# Fitting a minibinder to a charged face of endoribonuclease L-PSP

How does a small protein grip a surface crowded with charge? Charged groups are comfortable in water, and a binder that covers them must offer something in exchange. Our site on endoribonuclease L-PSP from Halobacteria poses this problem: across its helices and loops, glutamates and a few basic side chains mingle with patches of valine, leucine and proline.

The target, possibly one domain of the full protein: MKRIISTSDAPEAIGAYSQATAAGDLLFSAGQIALTPEGEMLADEPVAVQTRQCLENIKAILESEGLSTQHVLKTTIYLDDIADFEEANEAYGEYFADNPPARSAFEVGALPKGAAVEIEAIATTE

The starting design, a 67-residue minibinder: MRLVAFVMRREENRFVVYHYRRSDDGKYVELEAVEIEVPAKRRYLRVDADGLTIEEAIERAKEVLAQ

Predicted structure:
Amino acid sequence: MKRIISTSDAPEAIGAYSQATAAGDLLFSAGQIALTPEGEMLADEPVAVQTRQCLENIKAILESEGLSTQHVLKTTIYLDDIADFEEANEAYGEYFADNPPARSAFEVGALPKGAAVEIEAIATTE
Amino acid sequence: MRLVAFVMRREENRFVVYHYRRSDDGKYVELEAVEIEVPAKRRYLRVDADGLTIEEAIERAKEVLAQ
Repeated sequence: MKRIISTSDAPEAIGAYSQATAAGDLLFSAGQIALTPEGEMLADEPVAVQTRQCLENIKAILESEGLSTQHVLKTTIYLDDIADFEEANEAYGEYFADNPPARSAFEVGALPKGAAVEIEAIATTE
Repeated sequence: MRLVAFVMRREENRFVVYHYRRSDDGKYVELEAVEIEVPAKRRYLRVDADGLTIEEAIERAKEVLAQ
């Protein structure tokens, strides 16, 4: 049975999507841009700061389900500019030093709200 | 010195203060990160700390978070 996941500790989903969904042993997060739970968009901040906010949003979603970053199986990192990869990667490593998930990272044509980075995650619920 | 602190909550009562220097052209260089313990509901805070030392910026951040 599909479950809808929502927490006030991550940015409110405004639109036709949920912060995350789960079924069976898998949880799928929405792509997270650097929007704070209070609604502040950090588009003008350094890429590392935006990356950390994306991952804090994902972490909050996981924690609302009793999970941690260690449950993450796969991340996908969407970059506005691939030149930012090394800065994003360094910040990302702060969250995934041990037993990191599988990862894709690549440049896209544009991201919402002027974001420099967007991250989504797939996690195990076990 | 054009010092900016990006303060991000990592766990209940624990924040990391990321100190950056901002050049006149708007570029940022990360200087250091310091963990602090503050009971606060807020999850993110930017502190523009022009003219402050790093230690003064940390105290400013603690004061704002405690409000």

All structures and binding effects here are computed predictions, not measurements. Each variant is built from, and compared with, the best design so far, which we call the parent sequence. Substitutions are always in the binder.

## 1. Position 28

Should we prioritize methionine in place of Tyr28?

Result: Yes; predicted binding rises, and this variant becomes the parent sequence.

Both side chains, on the binder's third strand, rest against target Pro46. Flexible methionine may fit the proline ring more comfortably, but the contacts show no clear gain, and binder Tyr44 even loses its hydrogen bond to target Glu45.

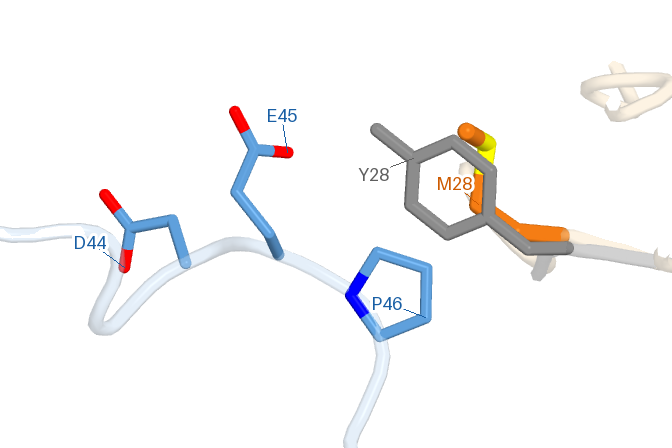
Methionine in place of Tyr28 near target Asp44, Glu45 and Pro46, with the old side chain gray, the new one orange and target residues blue. Throughout, dashed lines are the polar contacts of just the one model drawn; a bond that most other predictions lack is treated as absent in the text.

## 2. Position 19

Suppose we order the variant with isoleucine in place of His19. Does it bind better or worse?

Result: Better; predicted binding improves, and Ile19 is carried forward.

Neither residue makes lasting contact with the target, so the interface offers no explanation. Beta-branched isoleucine suits a strand and may steady this one, the second, which presents binder Tyr18 and Tyr20.

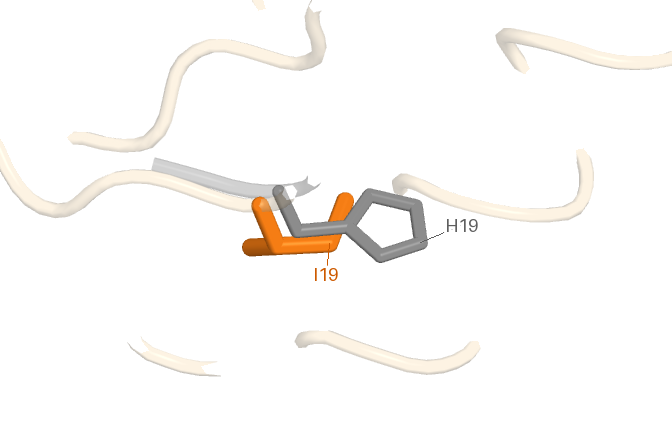
Isoleucine in place of His19, with no target residue near enough to draw.

## 3. Position 10

Is binding enhanced by isoleucine in place of Arg10?

Result: No, it is predicted to be diminished.

From the first strand, arginine forms salt bridges with target Glu56 and Glu94, and both packs against and hydrogen-bonds to target Tyr95. Isoleucine keeps only the backbone hydrogen bond to target Lys59. Arginine's partners apparently outweigh its closeness to the like charge of target Arg52.

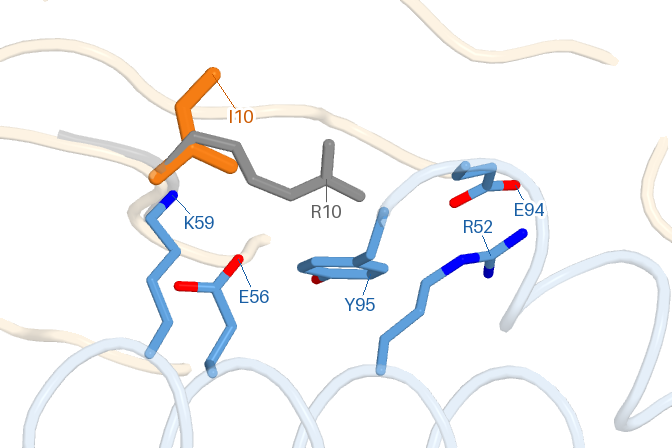
Isoleucine in place of Arg10, with target Arg52, Glu56, Lys59, Glu94 and Tyr95.

## 4. Positions 9 and 43

Which way does affinity shift with isoleucine in place of Arg9 and methionine in place of Arg43?

Result: Downward; predicted affinity drops sharply.

Position 9, on the first strand, only grazes target Glu56 either way. In the binder's loop, Arg43 forms salt bridges with target Asp9 and Glu38, whereas methionine merely packs against target Pro37 and Glu38. Binder Arg10 also loses its salt bridge to target Glu94. Removing positive charge beside an acidic surface may be costly, but we cannot divide the blame.

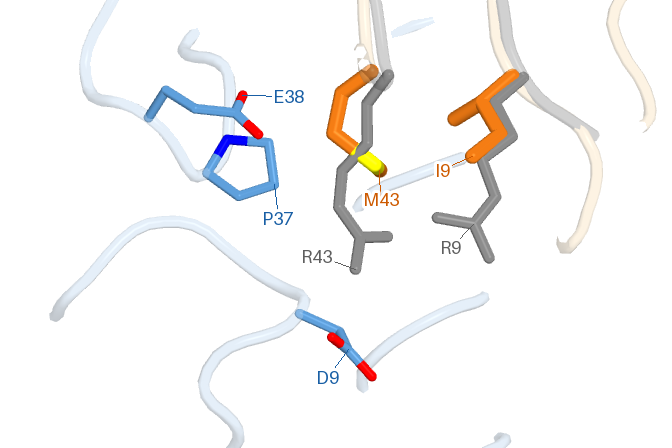
Methionine in place of Arg43 and isoleucine in place of Arg9, with target Asp9, Pro37 and Glu38.

## 5. Position 44

Is phenylalanine in place of Tyr44 an upgrade?

Result: More of a sidegrade in the predictions, so the parent sequence stays.

In the parent's model, this fourth-strand tyrosine packs against target Thr36, Glu40 and Leu42 and again hydrogen-bonds to target Glu45. Phenylalanine keeps only Thr36 and Leu42, and binder Arg46 stops packing against target Glu45. The hydroxyl seems dispensable, perhaps because water serves the glutamate equally well.

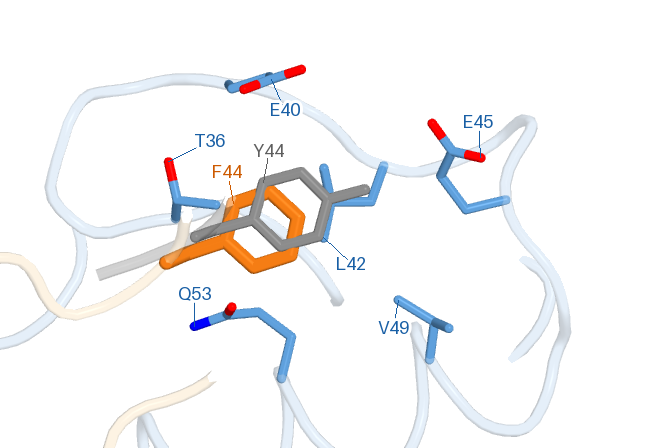
Phenylalanine in place of Tyr44, with target Thr36, Glu40, Leu42 and Glu45.

## 6. Positions 18 and 44

Better, worse or tie: histidine in place of Tyr18, together with arginine in place of Tyr44?

Result: Far worse in the predictions.

No reliable bound arrangement emerges, so we can reason only from the parent. There, Tyr18 lies against target Arg52 and hydrogen-bonds to target Glu94, a span histidine may be too short to cover. Arginine at 44 would bring charge beside target Leu42. Either substitution, or both, could be responsible.

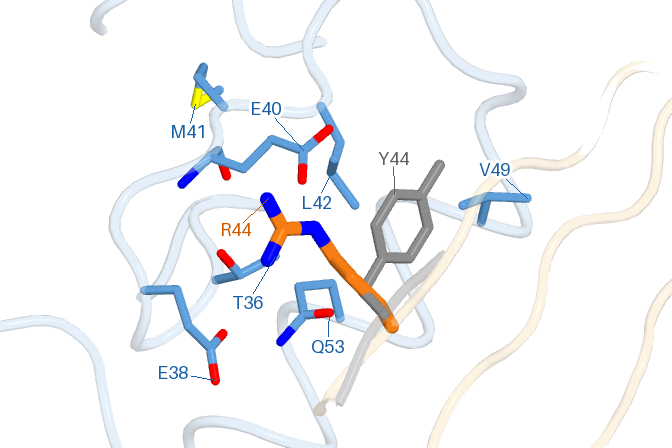
Arginine in place of Tyr44, with the variant laid onto the earlier design's pose near target Thr36, Glu40, Leu42 and Val49.

## 7. Position 20

Does glutamine in place of Tyr20 deserve priority?

Result: No; predicted binding falls steeply.

The tyrosine, on the second strand, covers target Pro46 and Val49. With glutamine the binder cannot be placed confidently. A flexible polar amide is probably a poor replacement for a broad ring on this nonpolar patch.

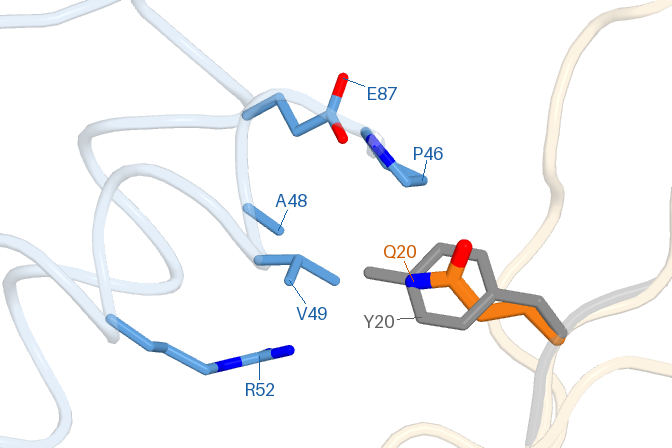
Glutamine in place of Tyr20, with target Pro46, Ala48, Val49 and Arg52.

## 8. Position 9

If we order histidine in place of Arg9, should we expect better or worse binding?

Result: Worse; predicted binding drops.

Both residues only brush target Glu56, and binder Tyr18 actually gains a hydrogen bond to target Arg52, so the contacts do not explain the loss. Arginine may supply longer-range attraction to the acidic target, or support the binder's own fold.

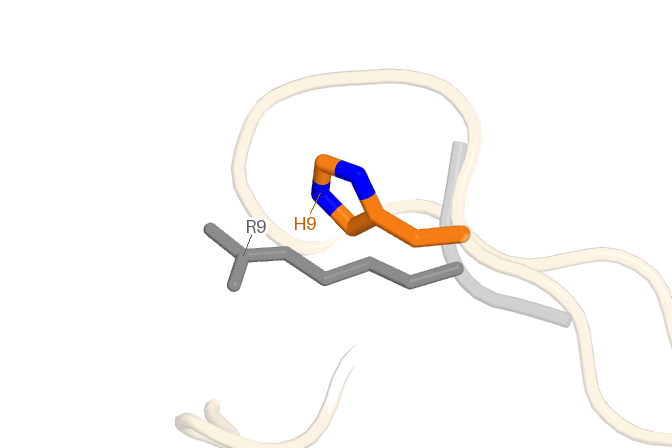
Histidine in place of Arg9, with no target residue close enough to show.

## 9. Position 28

Does tyrosine in place of Met28 enhance binding?

Result: No, predicted binding is essentially unaltered, and Met28 stays.

Either residue packs against target Pro46, though binder Arg46 loses its packing against target Glu45. This reverses the first substitution, now with Ile19 present, and the tie cautions us against reading much into methionine's earlier advantage.

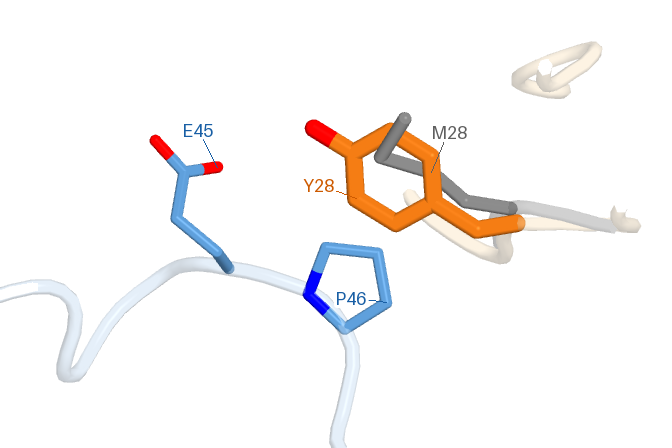
Tyrosine in place of Met28, beside target Glu45 and Pro46.

## 10. Position 10

In which direction does leucine in place of Arg10 move affinity?

Result: Downward, and the predicted drop is large.

The model settles on no trustworthy complex. Like isoleucine, leucine has neither the charge to pair with target Glu56 and Glu94 nor a side-chain donor for target Tyr95, which plausibly accounts for the loss.

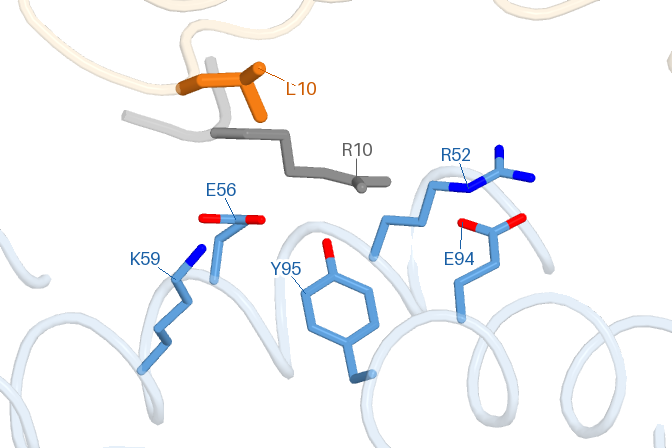
Leucine in place of Arg10, with target Arg52, Glu56, Lys59, Glu94 and Tyr95.

## 11. Positions 10 and 30

Do glutamine in place of Arg10 and leucine in place of Glu30 make an upgrade?

Result: No, a severe predicted downgrade.

In the parent, Glu30 on the third strand pairs with target Arg52, although it also sits near the like charge of target Glu94. Neutral replacements can preserve neither that salt bridge nor those of binder Arg10. The variant has no dependable docked structure, and the substitutions' separate costs are unknown.

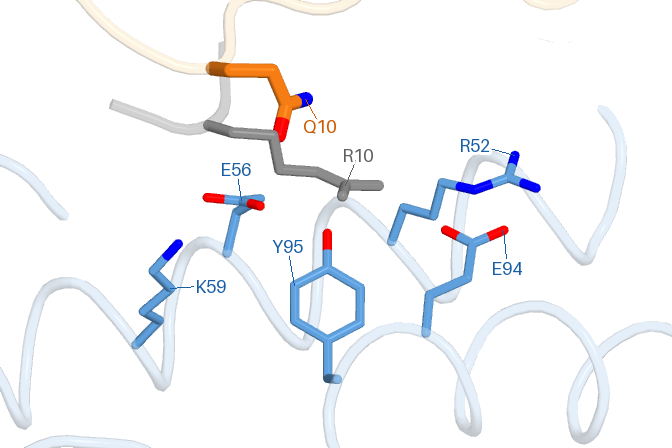
Glutamine in place of Arg10, with target Arg52, Glu56, Lys59, Glu94 and Tyr95.

## 12. Positions 43 and 44

How would you tag serine in place of Arg43 plus phenylalanine in place of Tyr44: better, worse or tie?

Result: Better in the predictions; both substitutions join the parent sequence.

Serine gives up the salt bridges to target Asp9 and Glu38, but stays against target Pro37 and hydrogen-bonds to Glu38 through both backbone and side chain. Phenylalanine lets go of target Glu40 and Glu45, keeps Thr36 and Leu42, and reaches Val49, as binder Met8 now does too.

Since phenylalanine alone tied, the gain seems to need serine, by itself or in partnership. A small residue may let the loop settle closer.

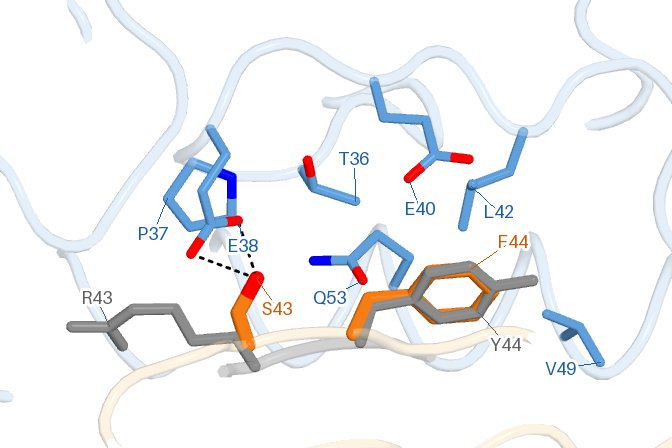
Serine in place of Arg43 and phenylalanine in place of Tyr44, with target Thr36, Pro37, Glu38, Leu42 and Val49.

## 13. Position 10

On this parent sequence, should we prioritize leucine in place of Arg10?

Result: No; predicted binding falls.

This time we have a complex to inspect. Leucine retains the backbone hydrogen bond to target Lys59 but loses target Glu56, Glu94 and Tyr95. The loss also spreads: binder Met8 leaves target Val49, and binder Tyr18 no longer hydrogen-bonds to target Glu94. Arginine may help hold its neighbours in position.

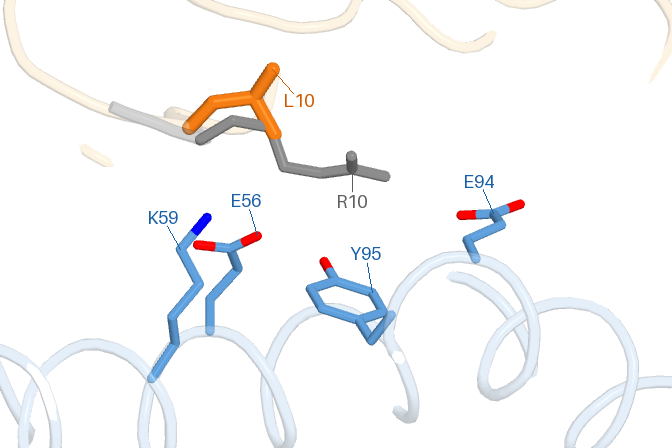
Leucine in place of Arg10, with target Glu56, Lys59, Glu94 and Tyr95.

## 14. Position 6

Would an order for valine in place of Phe6 give us a better or worse binder?

Result: Neither; predicted binding is about the same, and Phe6 stays.

On the first strand, phenylalanine spans target Glu45, Pro46 and Val49, while valine touches only Val49. Binder Ser43 shifts from target Pro37 to Thr36 and loses its backbone bond to Glu38. Binder Tyr18 loses its bond to target Glu94, and binder Phe44 picks up target Glu45. Nonpolar contact with Val49 may be enough here.

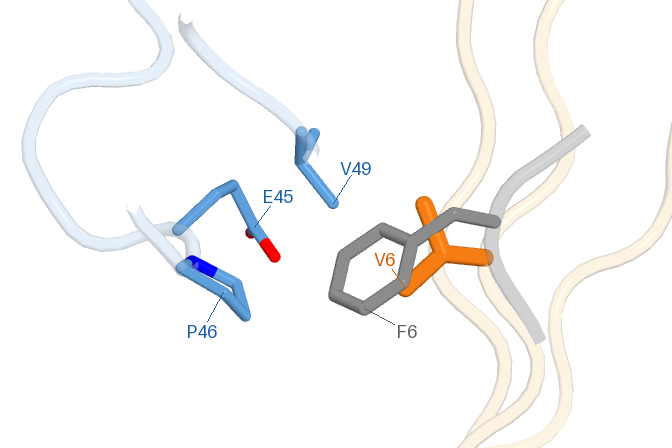
Valine in place of Phe6, with target Glu45, Pro46 and Val49.

## 15. Position 6

Is binding enhanced by histidine in place of Phe6?

Result: No, it is greatly diminished in the predictions.

Histidine touches target Val49 and hydrogen-bonds to target Glu45, and binder Tyr18 gains a bond to target Arg52. Yet target Pro46 loses contact with both this position and binder Tyr20, while binder Met8 leaves Val49. Since the smaller valine is tolerated, polarity within a nonpolar cluster is the likelier problem.

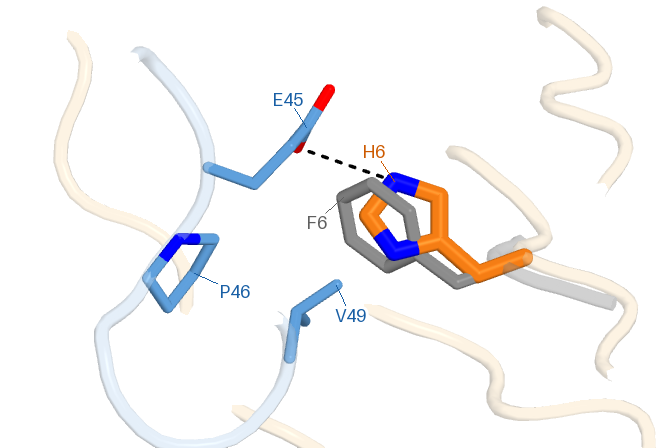
Histidine in place of Phe6, with target Glu45, Pro46 and Val49.

## 16. Position 10

Where does affinity go with glutamate in place of Arg10?

Result: Downward; affinity is expected to drop.

Reversing the charge removes the close approach of like charges at target Arg52 but creates one at target Glu56. Of arginine's bonds, only the backbone link to target Lys59 survives, and binder Tyr18 loses its bond to target Glu94. This spot appears to favor a positive charge.

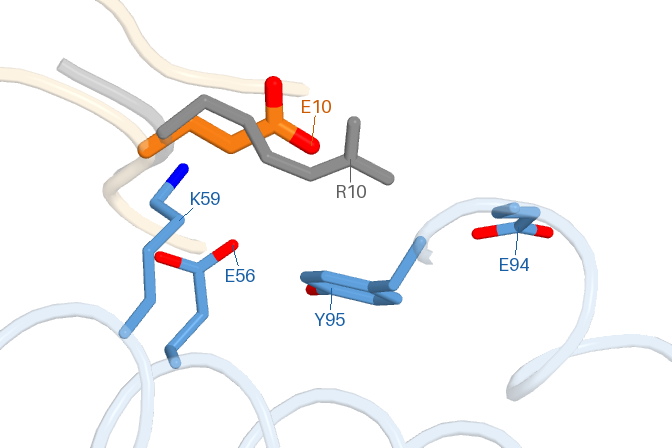
Glutamate in place of Arg10, with target Glu56, Lys59, Glu94 and Tyr95.

## 17. Position 9

Does tyrosine in place of Arg9 count as an upgrade?

Result: No, a predicted downgrade.

Tyrosine, like arginine, scarcely reaches target Glu56, but the binder's loop rearranges. Binder Arg42 gains packing against target Asp9 and Ala60 and a salt bridge to target Glu63, while binder Ser43 loses target Pro37 and Glu38. The trade may be unfavorable, though lost positive charge would fit the histidine result as well.

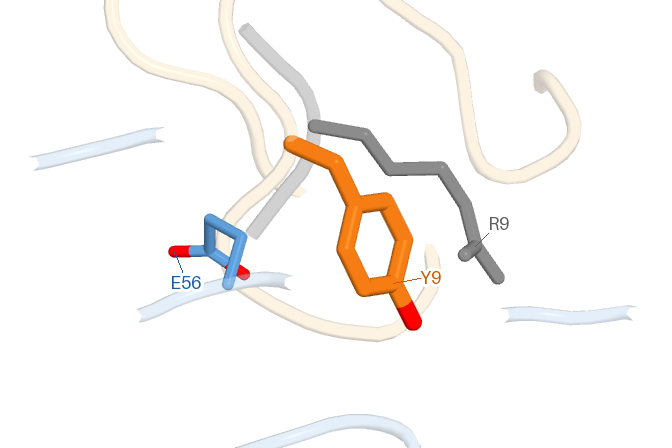
Tyrosine in place of Arg9, near target Glu56.

## 18. Position 42

Which tag fits phenylalanine in place of Arg42: better, worse or tie?

Result: Worse, according to the predictions.

Both residues in this loop position have only glancing contact with target Glu38, and binder Tyr18 gains a hydrogen bond to target Arg52. Direct contacts again leave the loss unexplained, and weaker attraction to the acidic surface is one possibility.

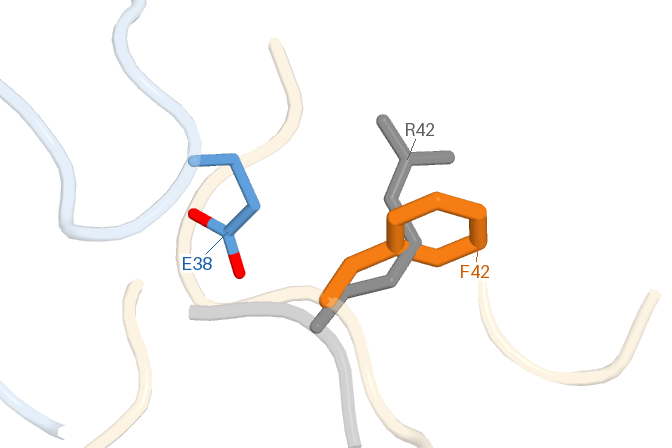
Phenylalanine in place of Arg42, near target Glu38.

## 19. Position 20

Should valine in place of Tyr20 be a priority?

Result: No; predicted binding falls sharply.

Valine makes no steady contact with the target, giving up tyrosine's cover of Pro46 and Val49. Binder Phe6 loses target Glu45, and binder Phe44 trades target Thr36 for Glu45. With polar glutamine and nonpolar valine both faring badly, this position probably needs the reach and breadth of a ring.

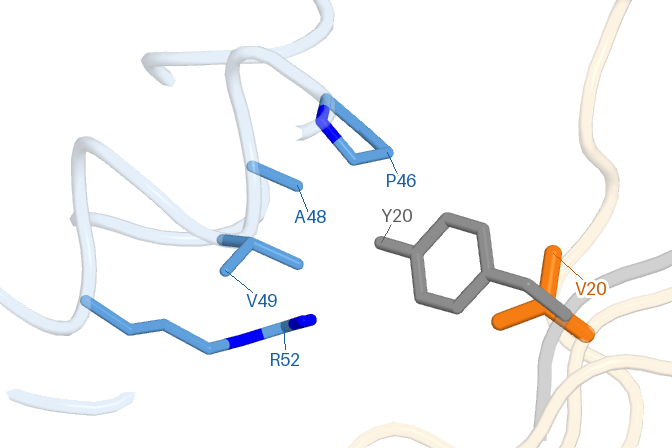
Valine in place of Tyr20, with target Pro46, Ala48, Val49 and Arg52.

## The best design

The best design is variant 12, which carries Ile19, Met28, Ser43 and Phe44. Its modelled interface is confident, and it is predicted to bind far better than the starting design.

Its sequence: MRLVAFVMRREENRFVVYIYRRSDDGKMVELEAVEIEVPAKRSFLRVDADGLTIEEAIERAKEVLAQ

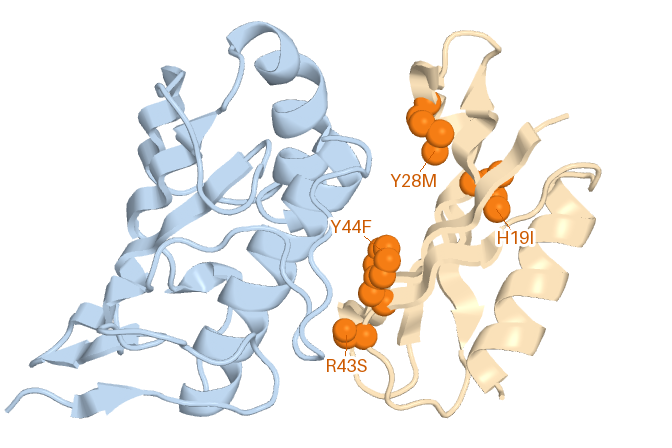
The whole final complex, with the target pale blue, the binder pale orange and the side chains that differ from the start as orange spheres.

## What does this target want?

The predictions favor nonpolar cover over target Pro46 and Val49. That means a large ring at binder position 20, a nonpolar residue at 6, where phenylalanine or valine serves, and methionine or tyrosine at 28. Phenylalanine at 44 extends the cover to target Thr36 and Leu42. Paired with it, serine at 43 suits the target loop at Pro37 and Glu38.

Among the charges, they favor arginine at binder position 10, facing target Glu56, Glu94 and Tyr95. Binder Tyr18 and Glu30 engage target Arg52 and seem worth keeping, though neither was changed alone. Binder Met8 and Arg46 also make contacts but are untested. Away from close contact, isoleucine is preferred to histidine at 19, and arginine is preferred at 9 and 42.

The predictions discourage nonpolar or acidic residues at 10, histidine at 6, and smaller side chains at 20. They also warn against replacing a peripheral arginine simply because it appears to touch so little.